# Mutating a minibinder against a CBS domain protein

The surface this binder covers belongs to a CBS domain-containing protein from Gammaproteobacteria. It consists of exposed strands with nonpolar and aromatic side chains, bordered by lysine-rich loops and a polar helical face. All structures and binding effects described here come from computation, and none has been measured in a laboratory.

Target sequence: MQVREVMTTQPVYLKENATIREVAQAMRNNDTGFEPLTDKKKVIGVLTDRDIVVRALAQGKNPDDLARSIATEKVLYTYQDVEIEDVVQNMKEQKVQRLLVLNNKTDKDLVGIVSLGDIADKCKDPELAKKVANAAGHYES

Starting binder, 77 residues: SDYSADKYVEDFVDENGVVMYRLPRALADKYGIDISNARIDGDYVIMLAEELERIRAELGLPPFPLYFNYELDRYRQ

Co-folded model of the target and the binder:
């Protein structure tokens, strides 16, 4: 089972010049706490709802300020053709619940986001389900 | 704590279309990865992705976590 079979896709991602307000609106509209910022399919950075609370609201930033000013520019990723077992191992080692999904090593275009939740929801293999549960136990913070 | 720079691998395609890995030398040393055929670039090692994947499999190591910092990458083009 490959990442492309379980990943979450969006028709349009936020642009590099998105405001903090626009990111918050996208999180609401997509029912997610995690949004990438892009420039022509290339990932500029990522934001979480925690980033908005901690780096924007707690610091008195204006919702019309650029989201990239508080974005995390360290990008953790995988590819759409990677096997899910390898992705679960990566998430365990990185202690993260989400990875960006890129199309291939040449273009590195953003094509989706994969989460432990997505894998758990679509997992039909009992052995993979055990690995997902193990990886989820390592992401508590 | 800056754990990302010391344990993460970055992949890229070189000018000839060949997939390469850039990894911290400390990571190669930690796992005993043979870098005799790799290019040394300061604190980093650049080697063929196919070769690194073969070595990783032979050593029984887990997949390396992938990471890049967009700020650094956009100035390398």
């Amino acid at each position: 089972m490959q990442v492309r079979e379980v990943m979450t896709t969006q028709p349009v991602y936020l642009k590099e010049n998105a405001t903090i307000r626009e990111v918050a609106q996208a999180m609401r509209n997509n029912d997610t706490g995690f949004e990438p910022l892009t420039d022509k399919k290339k990932v500029i950075g990522v934001l979480t709802d925690r980033d908005i609370v901690v780096r924007a609201l707690a610091q008195g930033k204006n919702p019309d300020d650029l989201a990239r000013s508080i974005a995390t520019e360290k990008v953790l990723y995988t590819y759409q053709d990677v096997e899910i077992e390898d992705v679960v191992q990566n998430m365990k080692e990185q202690k993260v619940q989400r990875l960006l999904v890129l199309n291939n090593k040449t273009d590195k275009d953003l094509v989706g986001i994969v989460s432990l939740g997505d894998i758990a929801d679509k997992c039909k293999d009992p052995e993979l389900a055990k690995k997902v549960a193990n990886a989820a136990g390592h992401y508590e913070s | 704590s800056d754990y990302s720079a010391d344990k993460y691998v970055e992949d890229f395609v070189d000018e000839n279309g060949v997939v390469m890995y850039r990894l911290p030398r400390a990571l190669a040393d930690k796992y005993g990865i043979d870098i005799s055929n790799a290019r040394i670039d300061g604190d980093y090692v650049i080697m063929l992705a196919e070769e690194l994947e073969r070595i990783r499999a032979e050593l029984g190591l887990p997949p390396f976590p992938l990471y890049f910092n967009y700020e650094l990458d956009r100035y390398r083009q």

In the starting model, binder residues 66 to 68 lie along target residues K74 to Y79. The binder's first strand reaches target Y77, Y79, T106 and K108, while its loop around P62 to P65 meets the target helix running through D86 and Q94.

Every mutation is made in the binder. Each mutant is built from, and compared with, the reference, meaning the best design so far.

## V13→Y

What happens when a tyrosine replaces this valine in the first strand? The mutant scores below the reference. V13 rests against target T106, whereas the tyrosine mutant cannot be placed reliably on the target. The ring may be too bulky beside this loop, and valine stays.

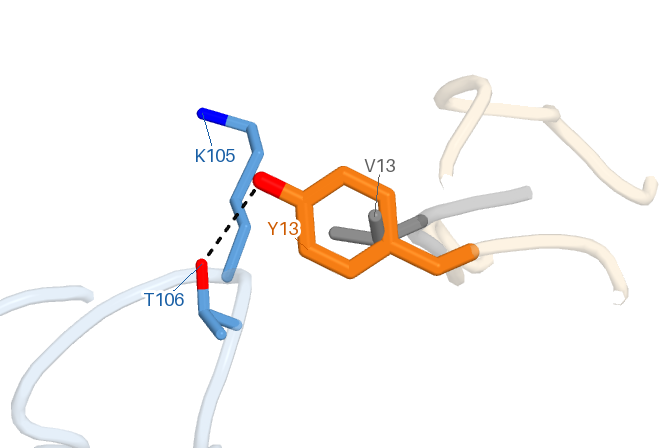
V13→Y beside target K105 and T106, with the old side chain in gray, the new one in orange and target residues in blue. These views use one predicted model apiece and draw its polar contacts as dashes; the discussion ignores those that don't recur across predictions.

## D2→S

How does the design respond to losing a charge near its N-terminus? D2→S is predicted to be harmless, with no gain either. Neither residue makes a lasting contact with the target from this loop. Elsewhere, binder P62 and E71 lose their packing on target Q89 and E73, at no apparent cost. The reference is unchanged.

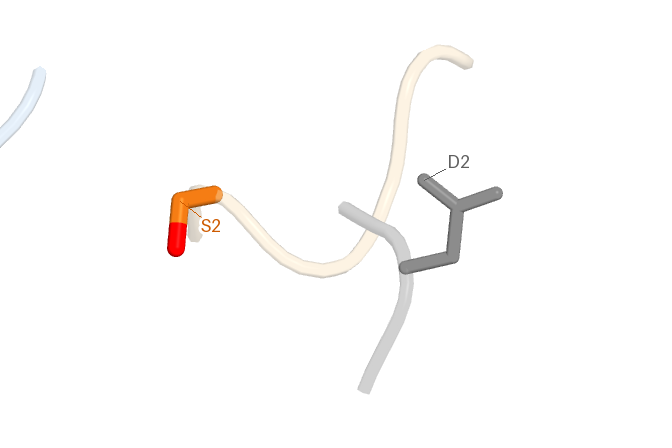
D2→S, with the old binder laid onto the new pose and no target residue near enough to draw.

## V13→Q/L66→T

What do polar side chains do at these two strand positions? Predicted affinity is lower. In the reference, V13 touches target T106 and L66 lies against target Y77 and Y79, but the mutant's binding mode is uncertain. Losing nonpolar surface could hurt at either site, so neither mutation can be blamed alone.

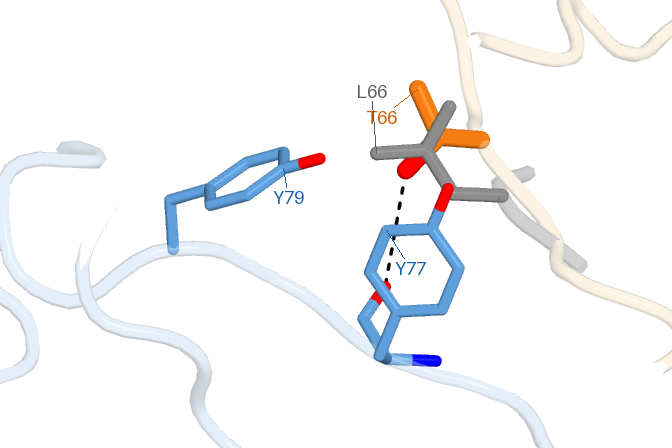
L66→T near target Y77 and Y79.

## L66→F/Y67→M

What follows from changing two neighbours in the fifth strand? The mutant scores about level with the reference and is not kept. The binder shifts on the target: F66 packs against target Y79, where leucine also reached Y77, and M67 meets target N90 and L99, where tyrosine met K74 and L76. Binder E71 also loses touch with target E73. One set of contacts seems to be traded for another of similar worth.

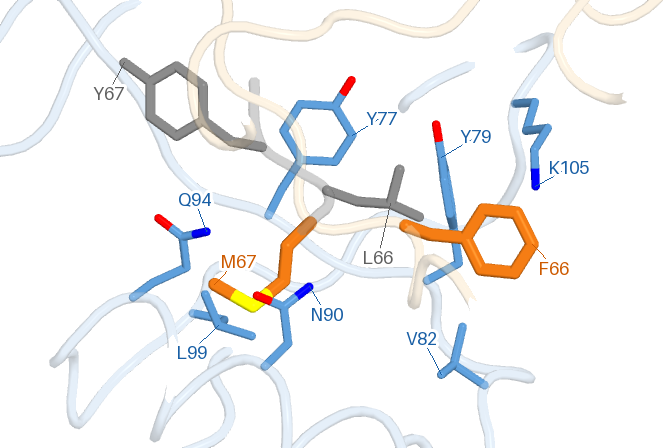
L66→F/Y67→M with target Y77, Y79, N90 and L99 among the residues drawn, and the old binder laid onto the new pose.

## D11→K

What does reversing this charge in the first strand do? It is predicted to be harmful. D11 hydrogen-bonds to target Y77 and Y79, packs on Y79, and engages target K108 through a salt bridge and a backbone hydrogen bond. The mutant yields no dependable pose. Lysine cannot accept hydrogen bonds as a carboxylate does, and would probably be repelled by target K108.

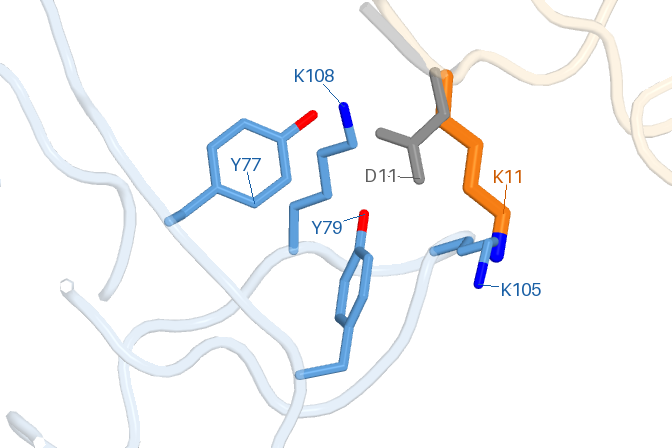
D11→K near target Y77, Y79, K105 and K108, with the mutant laid onto the earlier design's pose.

## D11→E

How does a longer acid fare in the same place? The modelled interface deteriorates, and again the binder's placement is uncertain. Glutamate keeps the charge but adds a methylene group. Together with the lysine result, this suggests that target Y77, Y79 and K108 need the carboxylate at the distance aspartate provides. D11 stays.

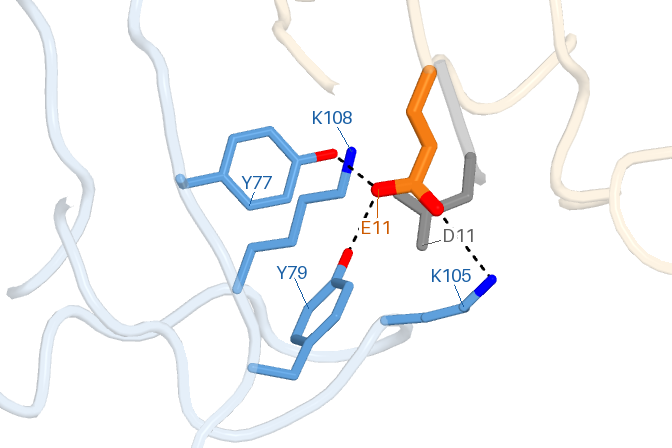
D11→E near target Y77, Y79, K105 and K108.

## D11→E/L66→W

What if that glutamate is paired with a tryptophan at position 66? This mutant scores below the reference. Both original residues contact target Y77 and Y79, and no trustworthy complex emerges once they are replaced. Since D11→E does this alone, we learn only that tryptophan does not rescue it.

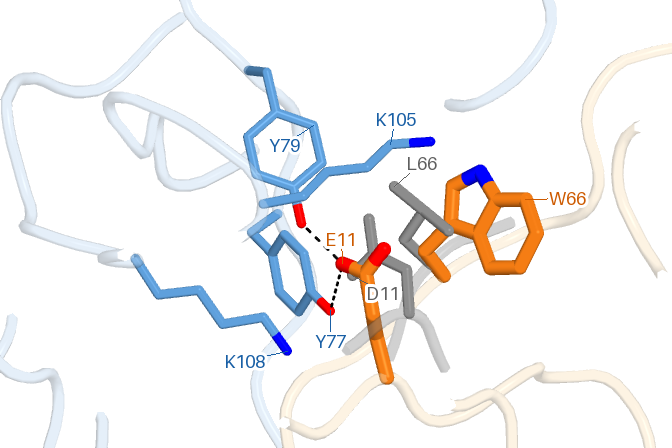
D11→E/L66→W near target Y77, Y79, K105 and K108.

## P62→S/F68→M

What comes of replacing a loop proline and a strand phenylalanine? The modelled interface improves, and this mutant becomes the reference. S62 only grazes target Q89 and E93, on which proline packed. M68 keeps the backbone hydrogen bond to target V75 and the packing on Y77, though not the packing on V75. Binder N69 gains contact with target K74.

Greater flexibility may help the strand settle, but the contacts do not clearly explain the gain, and the mutations are not tested separately.

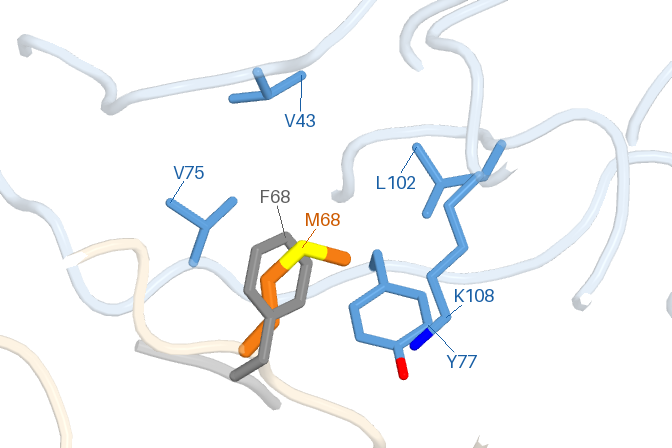
F68→M among target V43, V75, Y77, L102 and K108.

## V13→L/Y67→F

What is the effect of two conservative substitutions? Predicted affinity is much lower. In the new reference, V13 packs on target K105, and Y67 only brushes target K74 to Y77. The mutant has no reliable pose to inspect. Leucine may fit the loop poorly, but a cost from losing the tyrosine hydroxyl cannot be excluded. Neither mutation is kept.

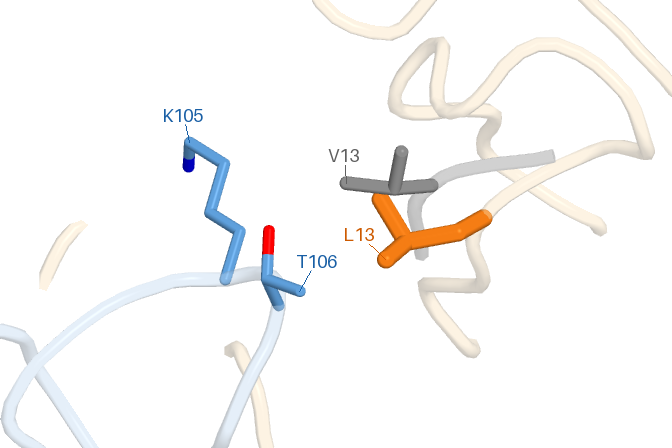
V13→L near target K105 and T106, with the mutant laid onto the earlier design's pose.

## L66→F/Y67→M

How does this pair behave in a binder carrying S62 and M68? It is predicted to be helpful, and both mutations enter the reference. F66 retains leucine's backbone hydrogen bond and packing with target Y77, while giving up Y79. M67 packs on target K74 and L76, which tyrosine hardly reached. Binder D11 gains a backbone hydrogen bond to target Y77, although D11 and V13 stop packing on target K105.

Flexible methionine may follow the target strand more closely, but the credit belongs to the pair. Its earlier neutral result shows how much a mutation can depend on the surrounding sequence.

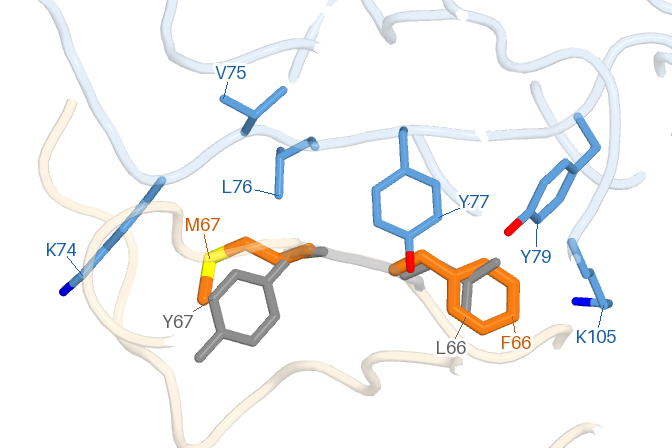
L66→F/Y67→M along target K74, V75, L76, Y77 and Y79.

## F12→Y

What does adding a hydroxyl to this first-strand ring do? Predicted affinity is essentially unchanged. F12 is only marginally in touch with target K108, and Y12 makes no persistent contact, so the hydroxyl appears to have no partner on the target. The reference keeps phenylalanine.

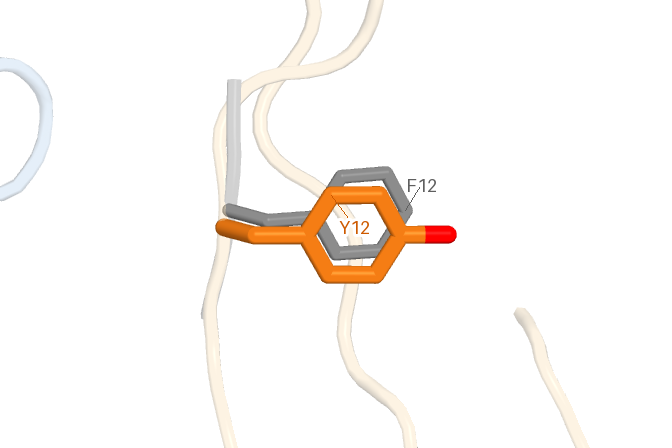
F12→Y, with no target residue close enough to be shown.

## M67→I/N69→K

How do a branched side chain and an added positive charge fare here? The mutant scores below the reference and is set aside. I67 packs on target K74 and L76, as methionine does. In the following loop, N69 packs on target K74, whereas K69 scarcely meets E73 or K74. Repulsion between the lysines is plausible, although isoleucine's different shape could also contribute.

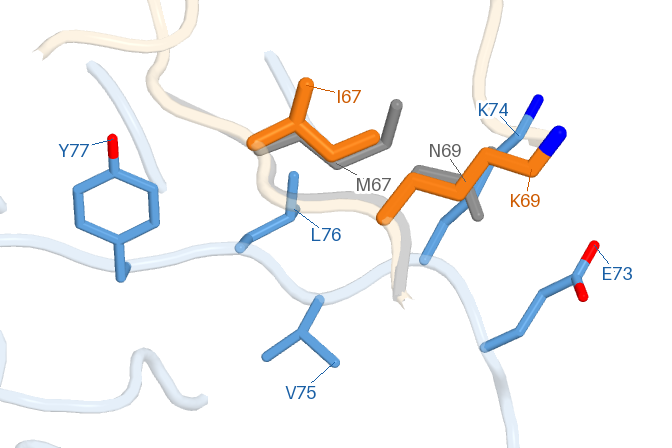
M67→I/N69→K beside target residues E73 to Y77.

## E10→Y

What happens when an aromatic ring replaces this first-strand acid? The modelled interface improves greatly, making this mutant the reference. E10 makes only glancing contact with target Y77 and K108, while Y10 packs on K108. A lysine offers a long hydrocarbon stem as well as a charge, and a ring can lie against both, which may explain the gain.

Binder V13 also regains contact with target K105, and M68 reaches target L102. Binder Y70 loses its backbone hydrogen bond to target E73, which appears to be affordable.

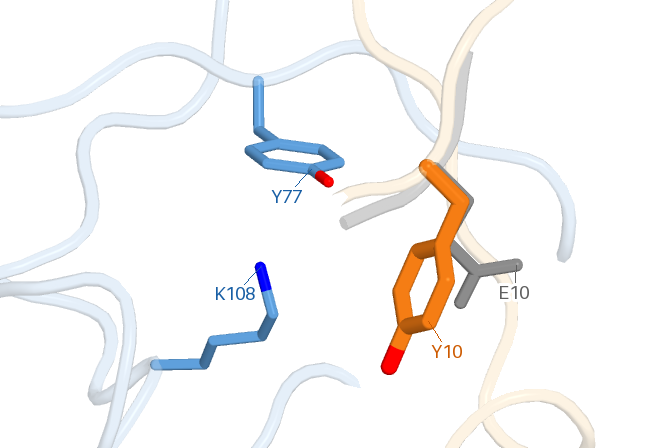
E10→Y near target Y77 and K108.

## K7→H/V13→N

What do histidine in the early loop and asparagine in the first strand bring? The mutant scores far below the reference. K7 packs on and hydrogen-bonds to target Q94, but the shorter H7 holds no steady contact. N13 exchanges valine's packing on target K105 and T106 for a hydrogen bond to the T106 backbone.

Binder Y10 also comes away from target K108, and D11 loses its backbone hydrogen bond to target Y77 and its packing on Y79. Binder F66 picks up target Y79, but the new contacts apparently do not repay the losses. Both mutations are dropped.

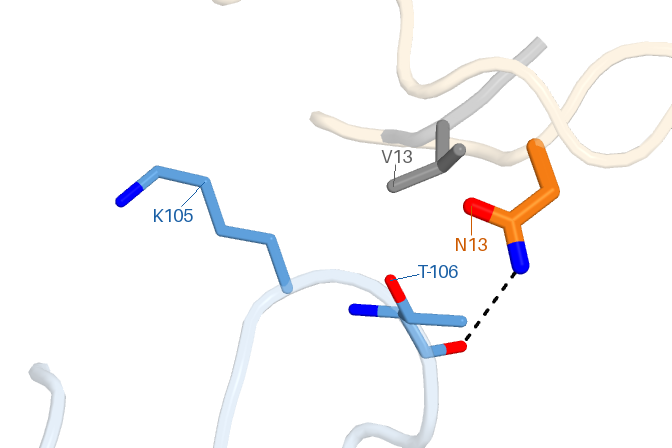
V13→N beside target K105 and T106.

## Y8→A/S62→A

What results from placing alanine at these two loop positions? The pair is predicted to be very harmful. In the reference, Y8 packs on target L76 and Q94 and hydrogen-bonds to Q94, while S62 now hydrogen-bonds to target E93. A8 has no stable contact, and A62 barely reaches E93. Binder V13 and P63 also lose target T106 and D86. Both the ring and the serine hydroxyl may matter, in unknown shares.

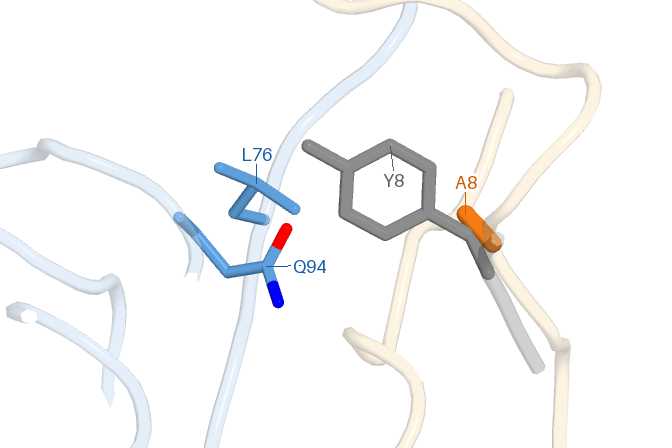
Y8→A near target L76 and Q94.

## K7→L/P63→D

How does the design take a leucine and an aspartate in these loops? Predicted affinity is far lower, and the model cannot settle on a binding mode. Leucine cannot reproduce K7's side-chain hydrogen bond to target Q94. P63 rests on target D86, so aspartate would bring like charges together while removing proline's rigidity. Either mutation could account for the loss.

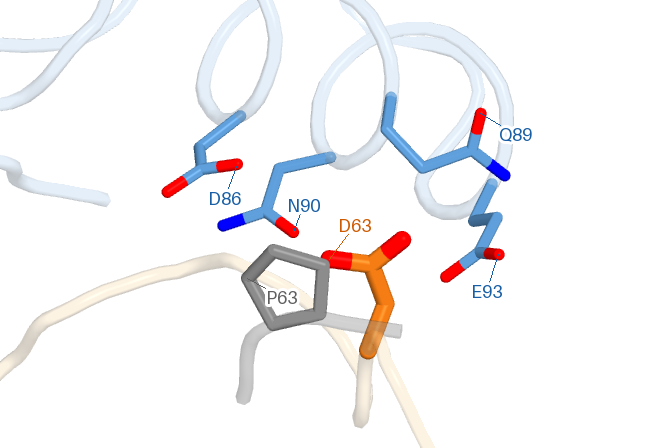
P63→D near target D86, Q89, N90 and E93, with the mutant laid onto the earlier design's pose.

## Y10→H/F64→V

What happens with smaller side chains at positions 10 and 64? The modelled interface deteriorates sharply, leaving no credible pose. Histidine offers less ring surface than Y10 lays against target K108. Loop residue F64 has only slight contact with target N90, so any role it has may lie in supporting the binder's own structure. The two effects cannot be separated.

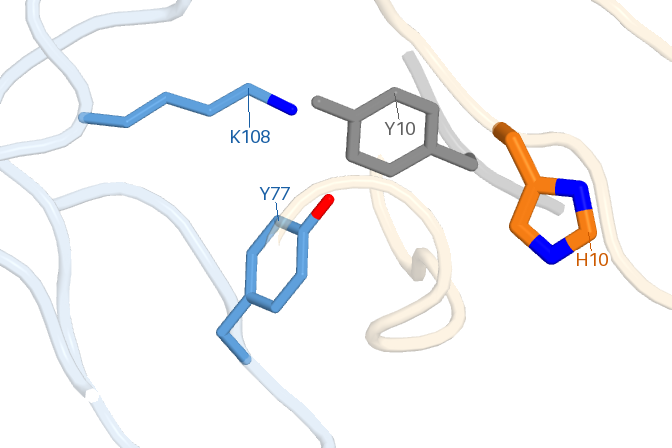
Y10→H near target Y77 and K108.

## V13→T

What does swapping one of valine's methyl groups for a hydroxyl do? The mutant scores far below the reference. V13 packs on target K105 and T106, but T13 only skims them. The two side chains are nearly the same shape, so this single mutation suggests that nonpolar character matters here as well as size.

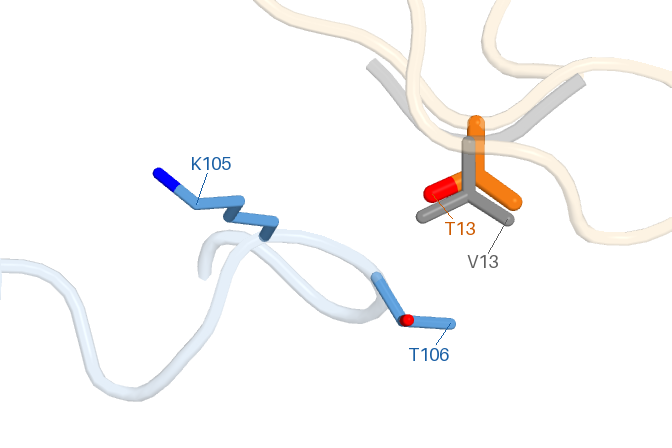
V13→T beside target K105 and T106.

## S62→V/F64→L

How do aliphatic side chains perform at these loop positions? Predicted affinity is much lower, and the reference stands. V62 packs on target Q89 and E93 but lacks serine's hydrogen bond to E93. L64, like phenylalanine, hardly contacts target N90. The result fits a preference for a hydroxyl at position 62, though losing the F64 ring may also be costly.

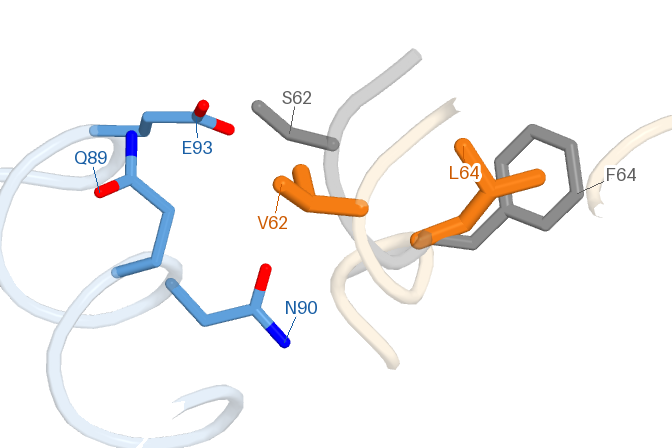
S62→V/F64→L near target Q89, N90 and E93.

## The resulting design

The best design carries E10→Y/P62→S/L66→F/Y67→M/F68→M. It scores far above the starting binder, and its interface is predicted with confidence.

Final sequence: SDYSADKYVYDFVDENGVVMYRLPRALADKYGIDISNARIDGDYVIMLAEELERIRAELGLSPFPFMMNYELDRYRQ

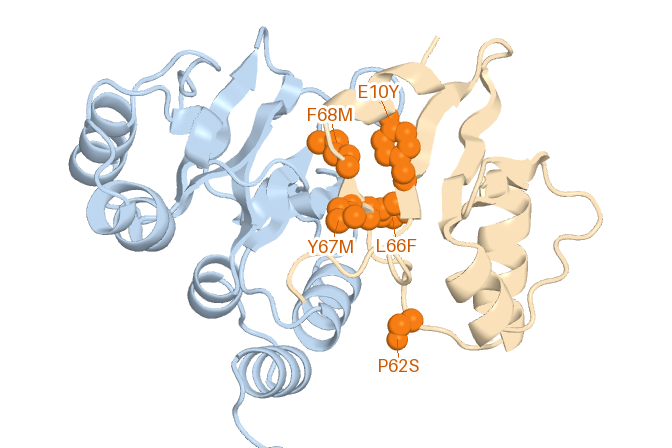
The whole final complex, with the target in pale blue, the binder in pale orange and side chains that differ from the start as orange spheres.

## What this target wants from a binder

The predictions favor a binder strand paired with the target's exposed strand, with backbone hydrogen bonds from binder F66 to target Y77 and from binder M68 to target V75. Nonpolar side chains suit this stretch: F66 lies on target Y77, M67 on K74 and L76, and M68 among V43, V75, Y77 and L102. These residues arrive in paired mutations, so their individual worth is uncertain.

The clearest evidence concerns the binder's first strand. The models favor tyrosine at position 10, against target K108. They favor aspartate at 11, hydrogen-bonded to target Y77 and Y79 and salt-bridged to K105 and K108. At 13 they favor small, nonpolar valine, against target K105 and T106, with binder V19 also touching K105.

Along the target helix, the favored design uses hydrogen-bonding side chains: binder K7 and Y8 for target Q94, and S62 for target E93. Y8 also covers target L76, while binder P63 and P65 rest on target D86 and Q94.

The predictions argue against lengthening or reversing the charge of binder D11, and against bulk or polarity at position 13. Less directly, they discourage placing an acid opposite target D86 or a lysine beside target K74, removing the hydrogen-bonding groups at binder positions 7, 8 and 62, or shrinking binder F64. The mutations tried at binder positions 2 and 12, which have little or no contact with the target, make no appreciable predicted difference.